User: The target is a bacterial AraC-type arabinose-binding/dimerisation domain-containing protein: MPRLIEQPVIVKAAGNKPKQIEEFVGRVNSGDESISIARMVSPGGWVEPAQTPDFREMSVVLKGTLQVETREGICEVKAGQAIVLEPGEWVRYSTPDPDGAEYIAVCTPAFSPETVHRDEES

The starting antibody Fv is: VH: EVQLVQSGAEVKKPGSSVKVSCKASGGSIRRQRISWVRQAPGQGLEWMGGILFVRDRANYAQKFQGRVTITADESTSTAYMELSSLRSEDTAVYYCARGIITTEPYTIWGQGTLVTVSS VL: NFMLTQPHSVSESPGKTVTISCTRSSGKIIRRRVYWYQQRPGSAPTTVIYRDDKRPSGVPDRFSGSIDSSSNSASLTISGLKTEDEADYYCQSDDQRTDDRVFGGGTKLTVL

The two are predicted to dock like this:
Amino acid sequence: MPRLIEQPVIVKAAGNKPKQIEEFVGRVNSGDESISIARMVSPGGWVEPAQTPDFREMSVVLKGTLQVETREGICEVKAGQAIVLEPGEWVRYSTPDPDGAEYIAVCTPAFSPETVHRDEES
Amino acid sequence: EVQLVQSGAEVKKPGSSVKVSCKASGGSIRRQRISWVRQAPGQGLEWMGGILFVRDRANYAQKFQGRVTITADESTSTAYMELSSLRSEDTAVYYCARGIITTEPYTIWGQGTLVTVSS
Amino acid sequence: NFMLTQPHSVSESPGKTVTISCTRSSGKIIRRRVYWYQQRPGSAPTTVIYRDDKRPSGVPDRFSGSIDSSSNSASLTISGLKTEDEADYYCQSDDQRTDDRVFGGGTKLTVL
Repeated sequence: MPRLIEQPVIVKAAGNKPKQIEEFVGRVNSGDESISIARMVSPGGWVEPAQTPDFREMSVVLKGTLQVETREGICEVKAGQAIVLEPGEWVRYSTPDPDGAEYIAVCTPAFSPETVHRDEES
Repeated sequence: EVQLVQSGAEVKKPGSSVKVSCKASGGSIRRQRISWVRQAPGQGLEWMGGILFVRDRANYAQKFQGRVTITADESTSTAYMELSSLRSEDTAVYYCARGIITTEPYTIWGQGTLVTVSS
Repeated sequence: NFMLTQPHSVSESPGKTVTISCTRSSGKIIRRRVYWYQQRPGSAPTTVIYRDDKRPSGVPDRFSGSIDSSSNSASLTISGLKTEDEADYYCQSDDQRTDDRVFGGGTKLTVL
């Protein structure tokens, strides 16, 4: 039987600026543990702490540019593009463009604070 | 395709310093990580450290912490490695290497720079 | 802070297959983080395998890479061995918590 998710829940974002995270599917809104799906609306100049998640994260950019820093360098993901980060990969996300970015983030297993493993910022 | 061209061979005395350059052509290294790797005669490859240009953030292997300085000049697309307090065991070929990026999914190596430390 | 252990040398006849192992000493080997380099005397290293099992353009398909999670190791396999494959081979990986890169000790491949 299909389930209609009528509205997302707002999840607290990490980073240097307020960012809107709308979880449609996942541990908080729907109780799903195998996958999470969230819409991210990031302001210009947003940067979050680096992380080494236990989950795979896939991001599809709808507007603007998502910068993805890895140990190799920085990859820019533009509107209409997607990126896949495997579990255990170190990554630091940012949206430096003045207009920010809007993107969909999908995690398998579902995102949780216990599995994201963010670095401590000093 | 990006190419890395390094400065020429050097002969140095113990206790001095050497600064090796690594110039990228055919593309910018601004968003790329450049690593420095050395190889003593008859020995294996040894990672020394690297730098991510746009963040101006260098990191160093513990063995070289305090003796190596890695810098970058974005305007010339050039990375530098300076090794101080040279000893005879620092005689090696020094390589720069560009890290993997999504559009060029393999490491690019410079040609190497022989540094000989002798009295 | 981990080491990558390779056999010091391997040898095999032309046309045969060799496998060079690369075992990580601590922490789990992380998928897509293993690279293999070939180095001939007097030359800079060149990439023969990236991200565990991918070949750069121009590398023959007789070169392949794999990961064995149960033994915490990576392997480079060269089939249809040719005399031109005689070289030193290095694995490399990294510590994702730090920015450190680690090379294996290297393996001298002799083709007899």

What is the site like?

Expert: It is largely acidic, with E69, E72, E76, E86 and E89 alongside R71, I74 and W90. Target residues have no prefix; antibody residues carry H: (heavy) or L: (light), numbered sequentially along each chain. All structures and binding effects here are computed estimates, untested by experiment.

User: Taking this as the parent sequence, what do H:V54I and L:Q96S do?

Expert: The modelled interface deteriorates sharply. In the parent sequence, H:V54 rests against I74, while L:Q96 contacts E89 and hydrogen-bonds with R71 and the W90 backbone. The design has no reliable pose. Serine may be too short to reach W90, or isoleucine may crowd I74.

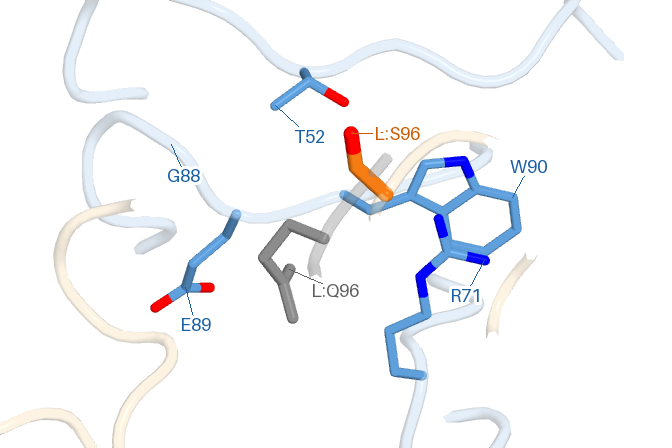
L:Q96S beside R71, E89 and W90, with the old side chain gray, the new one orange and target residues blue. These views use one predicted model apiece and draw its polar contacts as dashes; the description keeps to bonds found in a majority of the models.

User: What about H:R33D with H:T102M?

Expert: This pair is expected to reduce affinity greatly. H:R33 lies against E72, their backbones hydrogen-bonded, and H:T102 grazes C75. The new contacts are uncertain, but aspartate would plausibly repel E72.

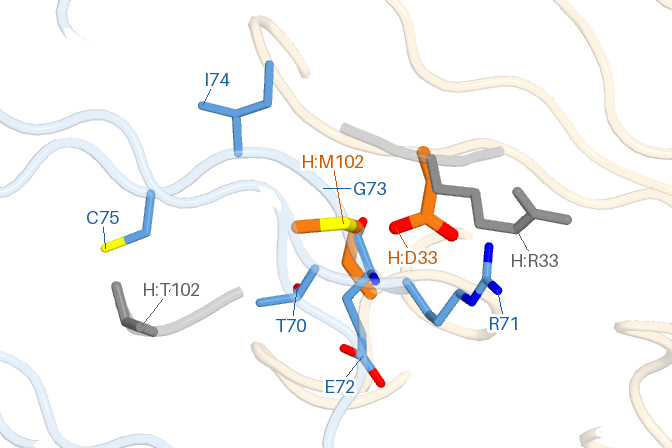
H:R33D and H:T102M, laid onto the parent pose, near E72 and C75.

User: And H:R57N with L:R97D?

Expert: By the model, this design is far less likely to bind. H:R57 forms a salt bridge with E69, and L:R97 lightly touches R71. No dependable pose emerges, though removing two positive charges and adding a negative one probably suits this acidic surface poorly.

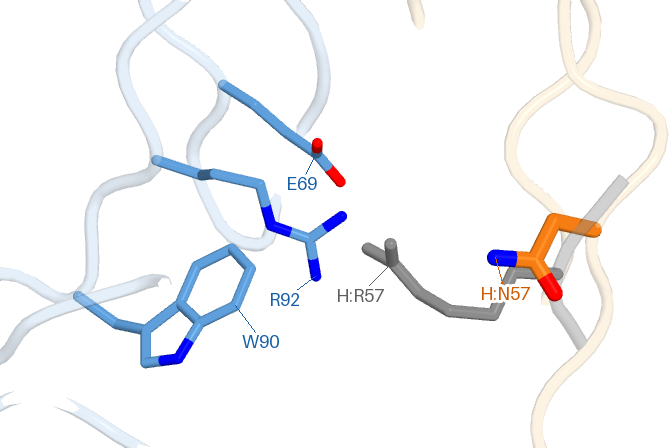
H:R57N near E69, W90 and R92.

User: How do H:T102F and L:D99W fare?

Expert: The modelled interface deteriorates. H:T102 only brushes C75, whereas L:D99 lies against R71 and pairs with its charge. Tryptophan cannot keep that salt bridge, which may explain the decline, although neither new ring can be placed confidently.

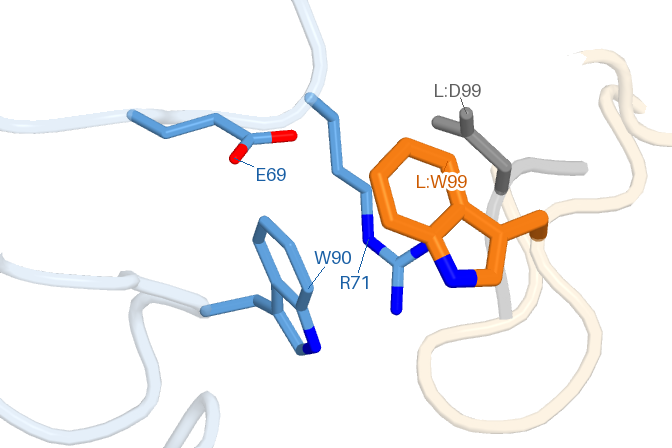
L:D99W near E69, R71 and W90.

User: What happens with H:R57V and L:R101D?

Expert: Predicted affinity falls steeply. Valine cannot reproduce the H:R57 salt bridge to E69. L:R101 touches R71 and hydrogen-bonds to its backbone, a role a short acidic side chain is unlikely to fill. Without a trustworthy pose, either loss could be responsible.

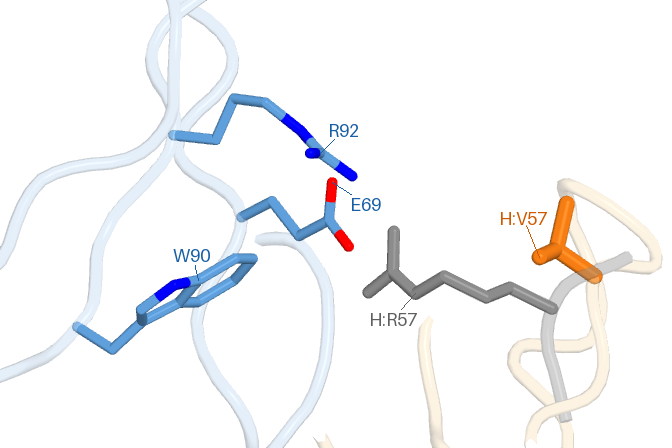
H:R57V beside E69, W90 and R92.

User: Suppose H:R57N comes with L:Q96N?

Expert: That is expected to reduce affinity. The H:R57 charge facing E69 goes again, and L:N96, one methylene shorter than glutamine, may not reach the W90 backbone; the pose is unresolved. The decline is milder than when L:R97D accompanies H:R57N, suggesting that L:R97D is the costlier partner.

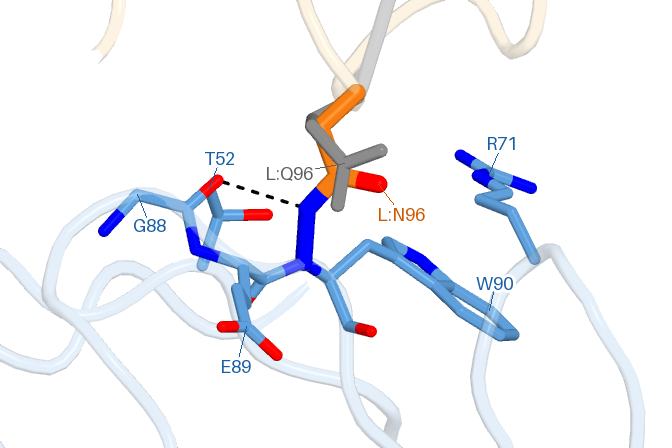
L:Q96N near R71, E89 and W90.

User: What do H:R31N and L:I30L do?

Expert: The modelled interface improves greatly, and this design becomes the parent sequence. H:N31 keeps arginine's backbone hydrogen bond and packing with I74, in a target strand, but gives up the salt bridge to E76. L:I30 skims G88, while leucine makes no lasting contact. Packing of H:R33 against E72 and L:D99 against R71 also drops away, so the contacts do not explain the gain.

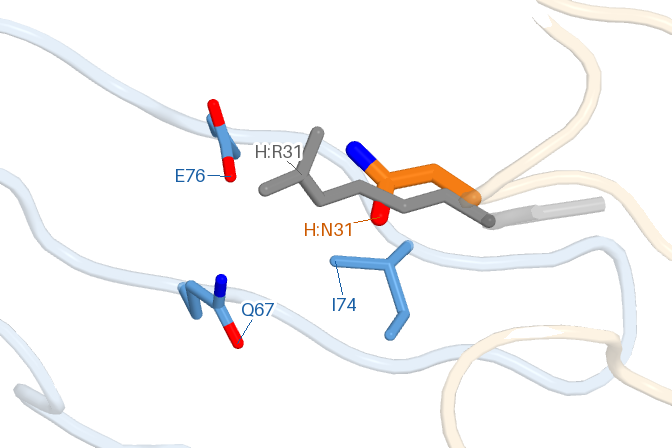
H:R31N beside Q67, I74 and E76.

User: How about L:R33Y with L:T98I?

Expert: Binding becomes much less likely, by the model. L:R33 forms a salt bridge with E72, and the L:T98 backbone hydrogen-bonds to R71. Two more hydrophobic side chains may fit these charged surroundings poorly, but with no reliable pose the cause stays open.

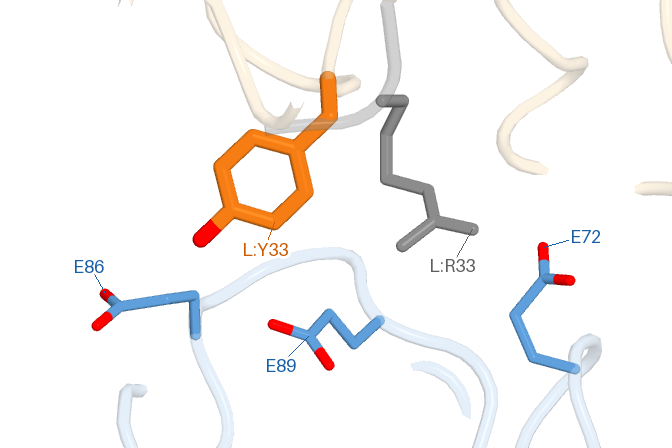
L:R33Y among E72, E86 and E89.

User: And H:N31V with L:Y35S?

Expert: These replacements are expected to reduce affinity substantially. H:N31 touches I74 and pairs with its backbone, while L:Y35 hydrogen-bonds to E72. The new arrangement is uncertain: serine probably cannot span the distance to E72, and branched valine might disturb the backbone pairing.

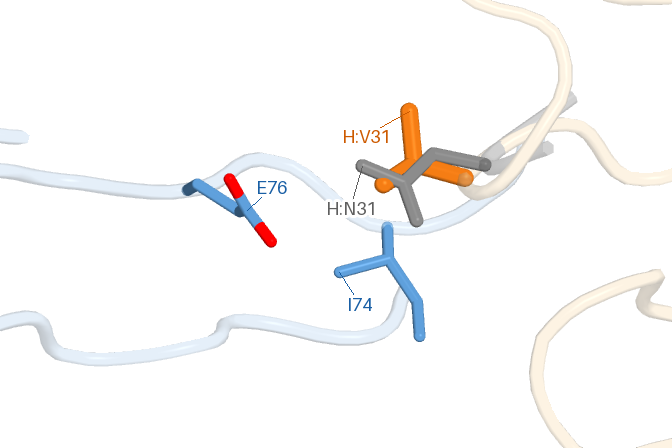
H:N31V near I74 and E76.

User: What comes of L:R32H and L:T98E?

Expert: They are expected to enhance affinity, and both enter the parent sequence. Histidine gives up the L:R32 salt bridge to E86 and has no stable contact. L:E98 only grazes R71, where threonine has a backbone hydrogen bond. Elsewhere, L:R31 gains a salt bridge to D54, H:R33 settles against E72 again, L:R33 switches from E72 to E89, and L:Q96 loses packing with W90. The benefit may come from this rearrangement of neighbours.

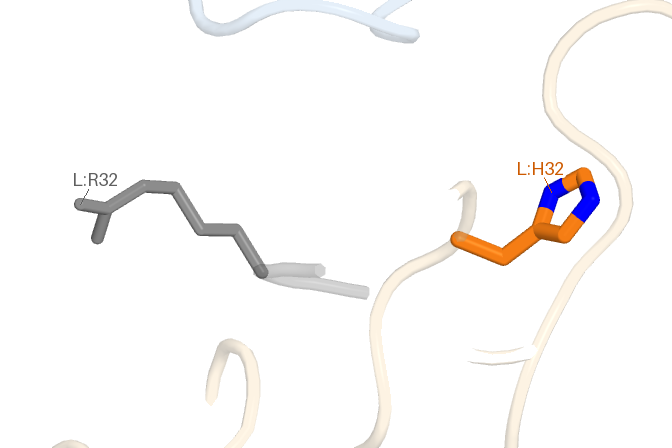
L:R32H, with the old binder laid onto the new pose and no target residue close enough to draw.

User: What about L:R33G with L:R97K?

Expert: The modelled interface is about as good as before, so the parent sequence stays. Glycine loses the packing and salt bridge between L:R33 and E89. L:K97 keeps arginine's backbone hydrogen bond to R71, adding contact with T52 and a salt bridge to D119. The loss and gain may cancel.

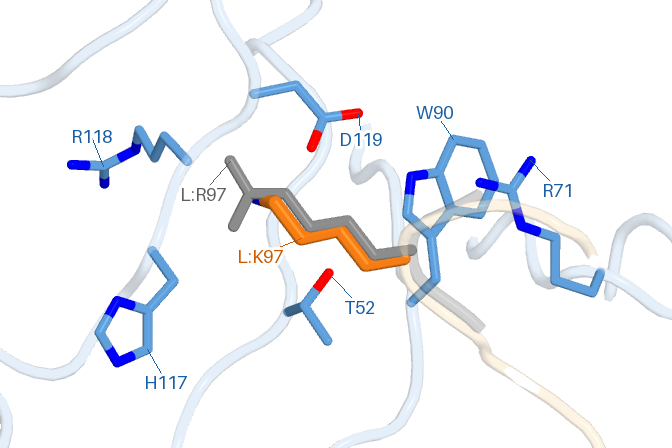
L:R97K near T52, R71 and D119.

User: How do H:R55Q and L:D99I compare with the parent sequence?

Expert: The modelled interface deteriorates markedly. H:R55 has a salt bridge to E69 and a hydrogen bond to Q67; glutamine instead leans on I74. Isoleucine exchanges the L:D99 salt bridge to R71 for contact with W90. H:R33 picks up E69, but L:Q96 and L:R97 lose hydrogen bonds to W90 and R71, respectively. The new packing seems a poor substitute for matched charges.

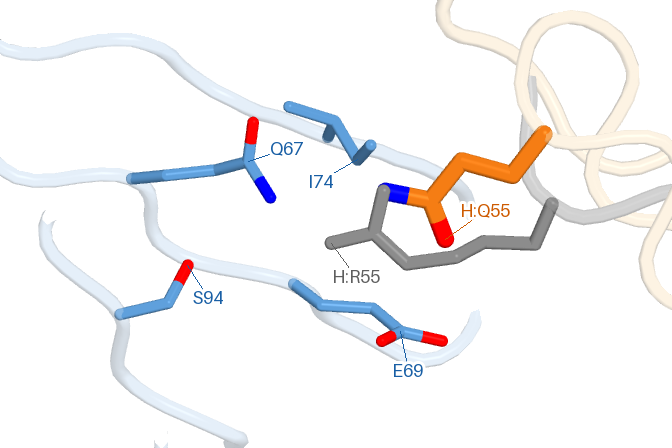
H:R55Q beside Q67, E69 and I74.

User: What do H:R33Y and H:G99P do?

Expert: The model makes this design more likely to bind, and it becomes the parent sequence. Tyrosine keeps contact with E72 and loses arginine's hydrogen bonds to the R71 and E72 backbones, but removes a positive charge close to R71. Proline sits against E72, which glycine hardly reaches. H:I101 also gains packing with E72 and G73, and L:R51 a salt bridge to E86. Closer packing and less repulsion may both help, though neither replacement is tested alone.

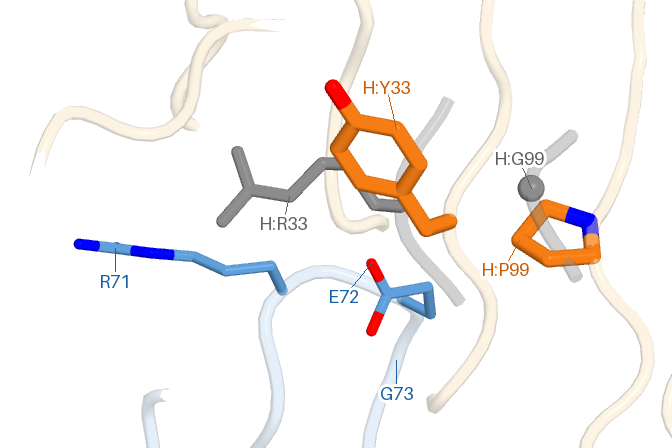
H:R33Y and H:G99P around R71, E72 and G73.

User: And H:Y33E with L:R31T?

Expert: This is expected to reduce affinity considerably. H:E33 still touches E72 and forms a backbone hydrogen bond with it, but puts one acid beside another. Threonine loses the L:R31 salt bridge to D54. The pose shifts, separating H:I101 from G73 and breaking the L:R33 hydrogen bond to the P87 backbone. Poorer charge matching is a plausible cause.

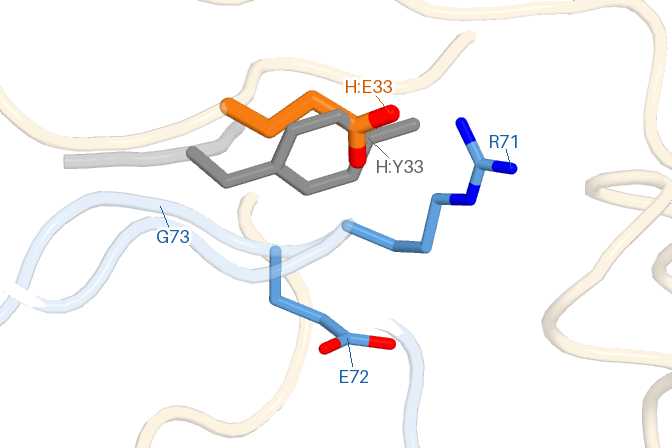
H:Y33E near R71, E72 and G73.

User: Which design ranks highest overall?

Expert: The one carrying H:R31N, H:R33Y, H:G99P, L:I30L, L:R32H and L:T98E. Its interface is confidently modelled and far better than the starting one.

Its sequence is: VH: EVQLVQSGAEVKKPGSSVKVSCKASGGSIRNQYISWVRQAPGQGLEWMGGILFVRDRANYAQKFQGRVTITADESTSTAYMELSSLRSEDTAVYYCARPIITTEPYTIWGQGTLVTVSS VL: NFMLTQPHSVSESPGKTVTISCTRSSGKILRHRVYWYQQRPGSAPTTVIYRDDKRPSGVPDRFSGSIDSSSNSASLTISGLKTEDEADYYCQSDDQREDDRVFGGGTKLTVL

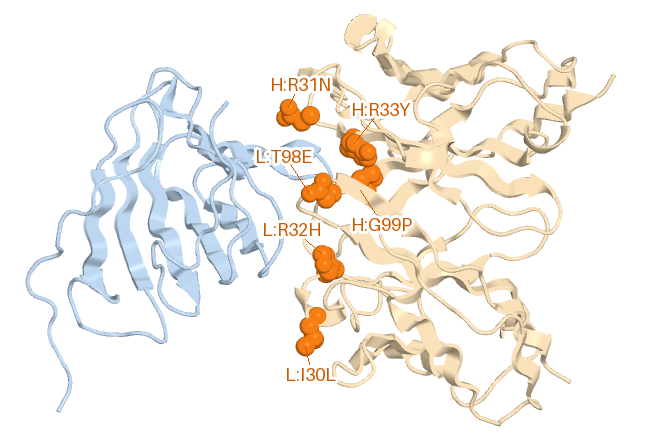
The final complex, with the target pale blue, the binder pale orange and side chains that differ from the start as orange spheres.

User: What does this target want from a binder?

Expert: The predictions favor close packing along E72 to C75, supplied by uncharged H:N31, H:Y33, H:L52, H:P99 and H:I101, with H:N31 also pairing with the I74 backbone. Around that patch they favor complementary charges: H:R55 facing E69, L:R31 facing D54, L:R51 facing E86 and E89, and acidic L:D99 facing R71. The long polar side chain of L:Q96 reaches E72 and the W90 backbone, while L:R97 and L:R101 add hydrogen bonds with R71.

They disfavor an acid at H:33, shorter side chains at L:35 or L:96, hydrophobic ones at L:99, and removing the arginines at H:55, H:57, L:31 or L:101. Because the replacements come in pairs, each single-position preference remains an inference.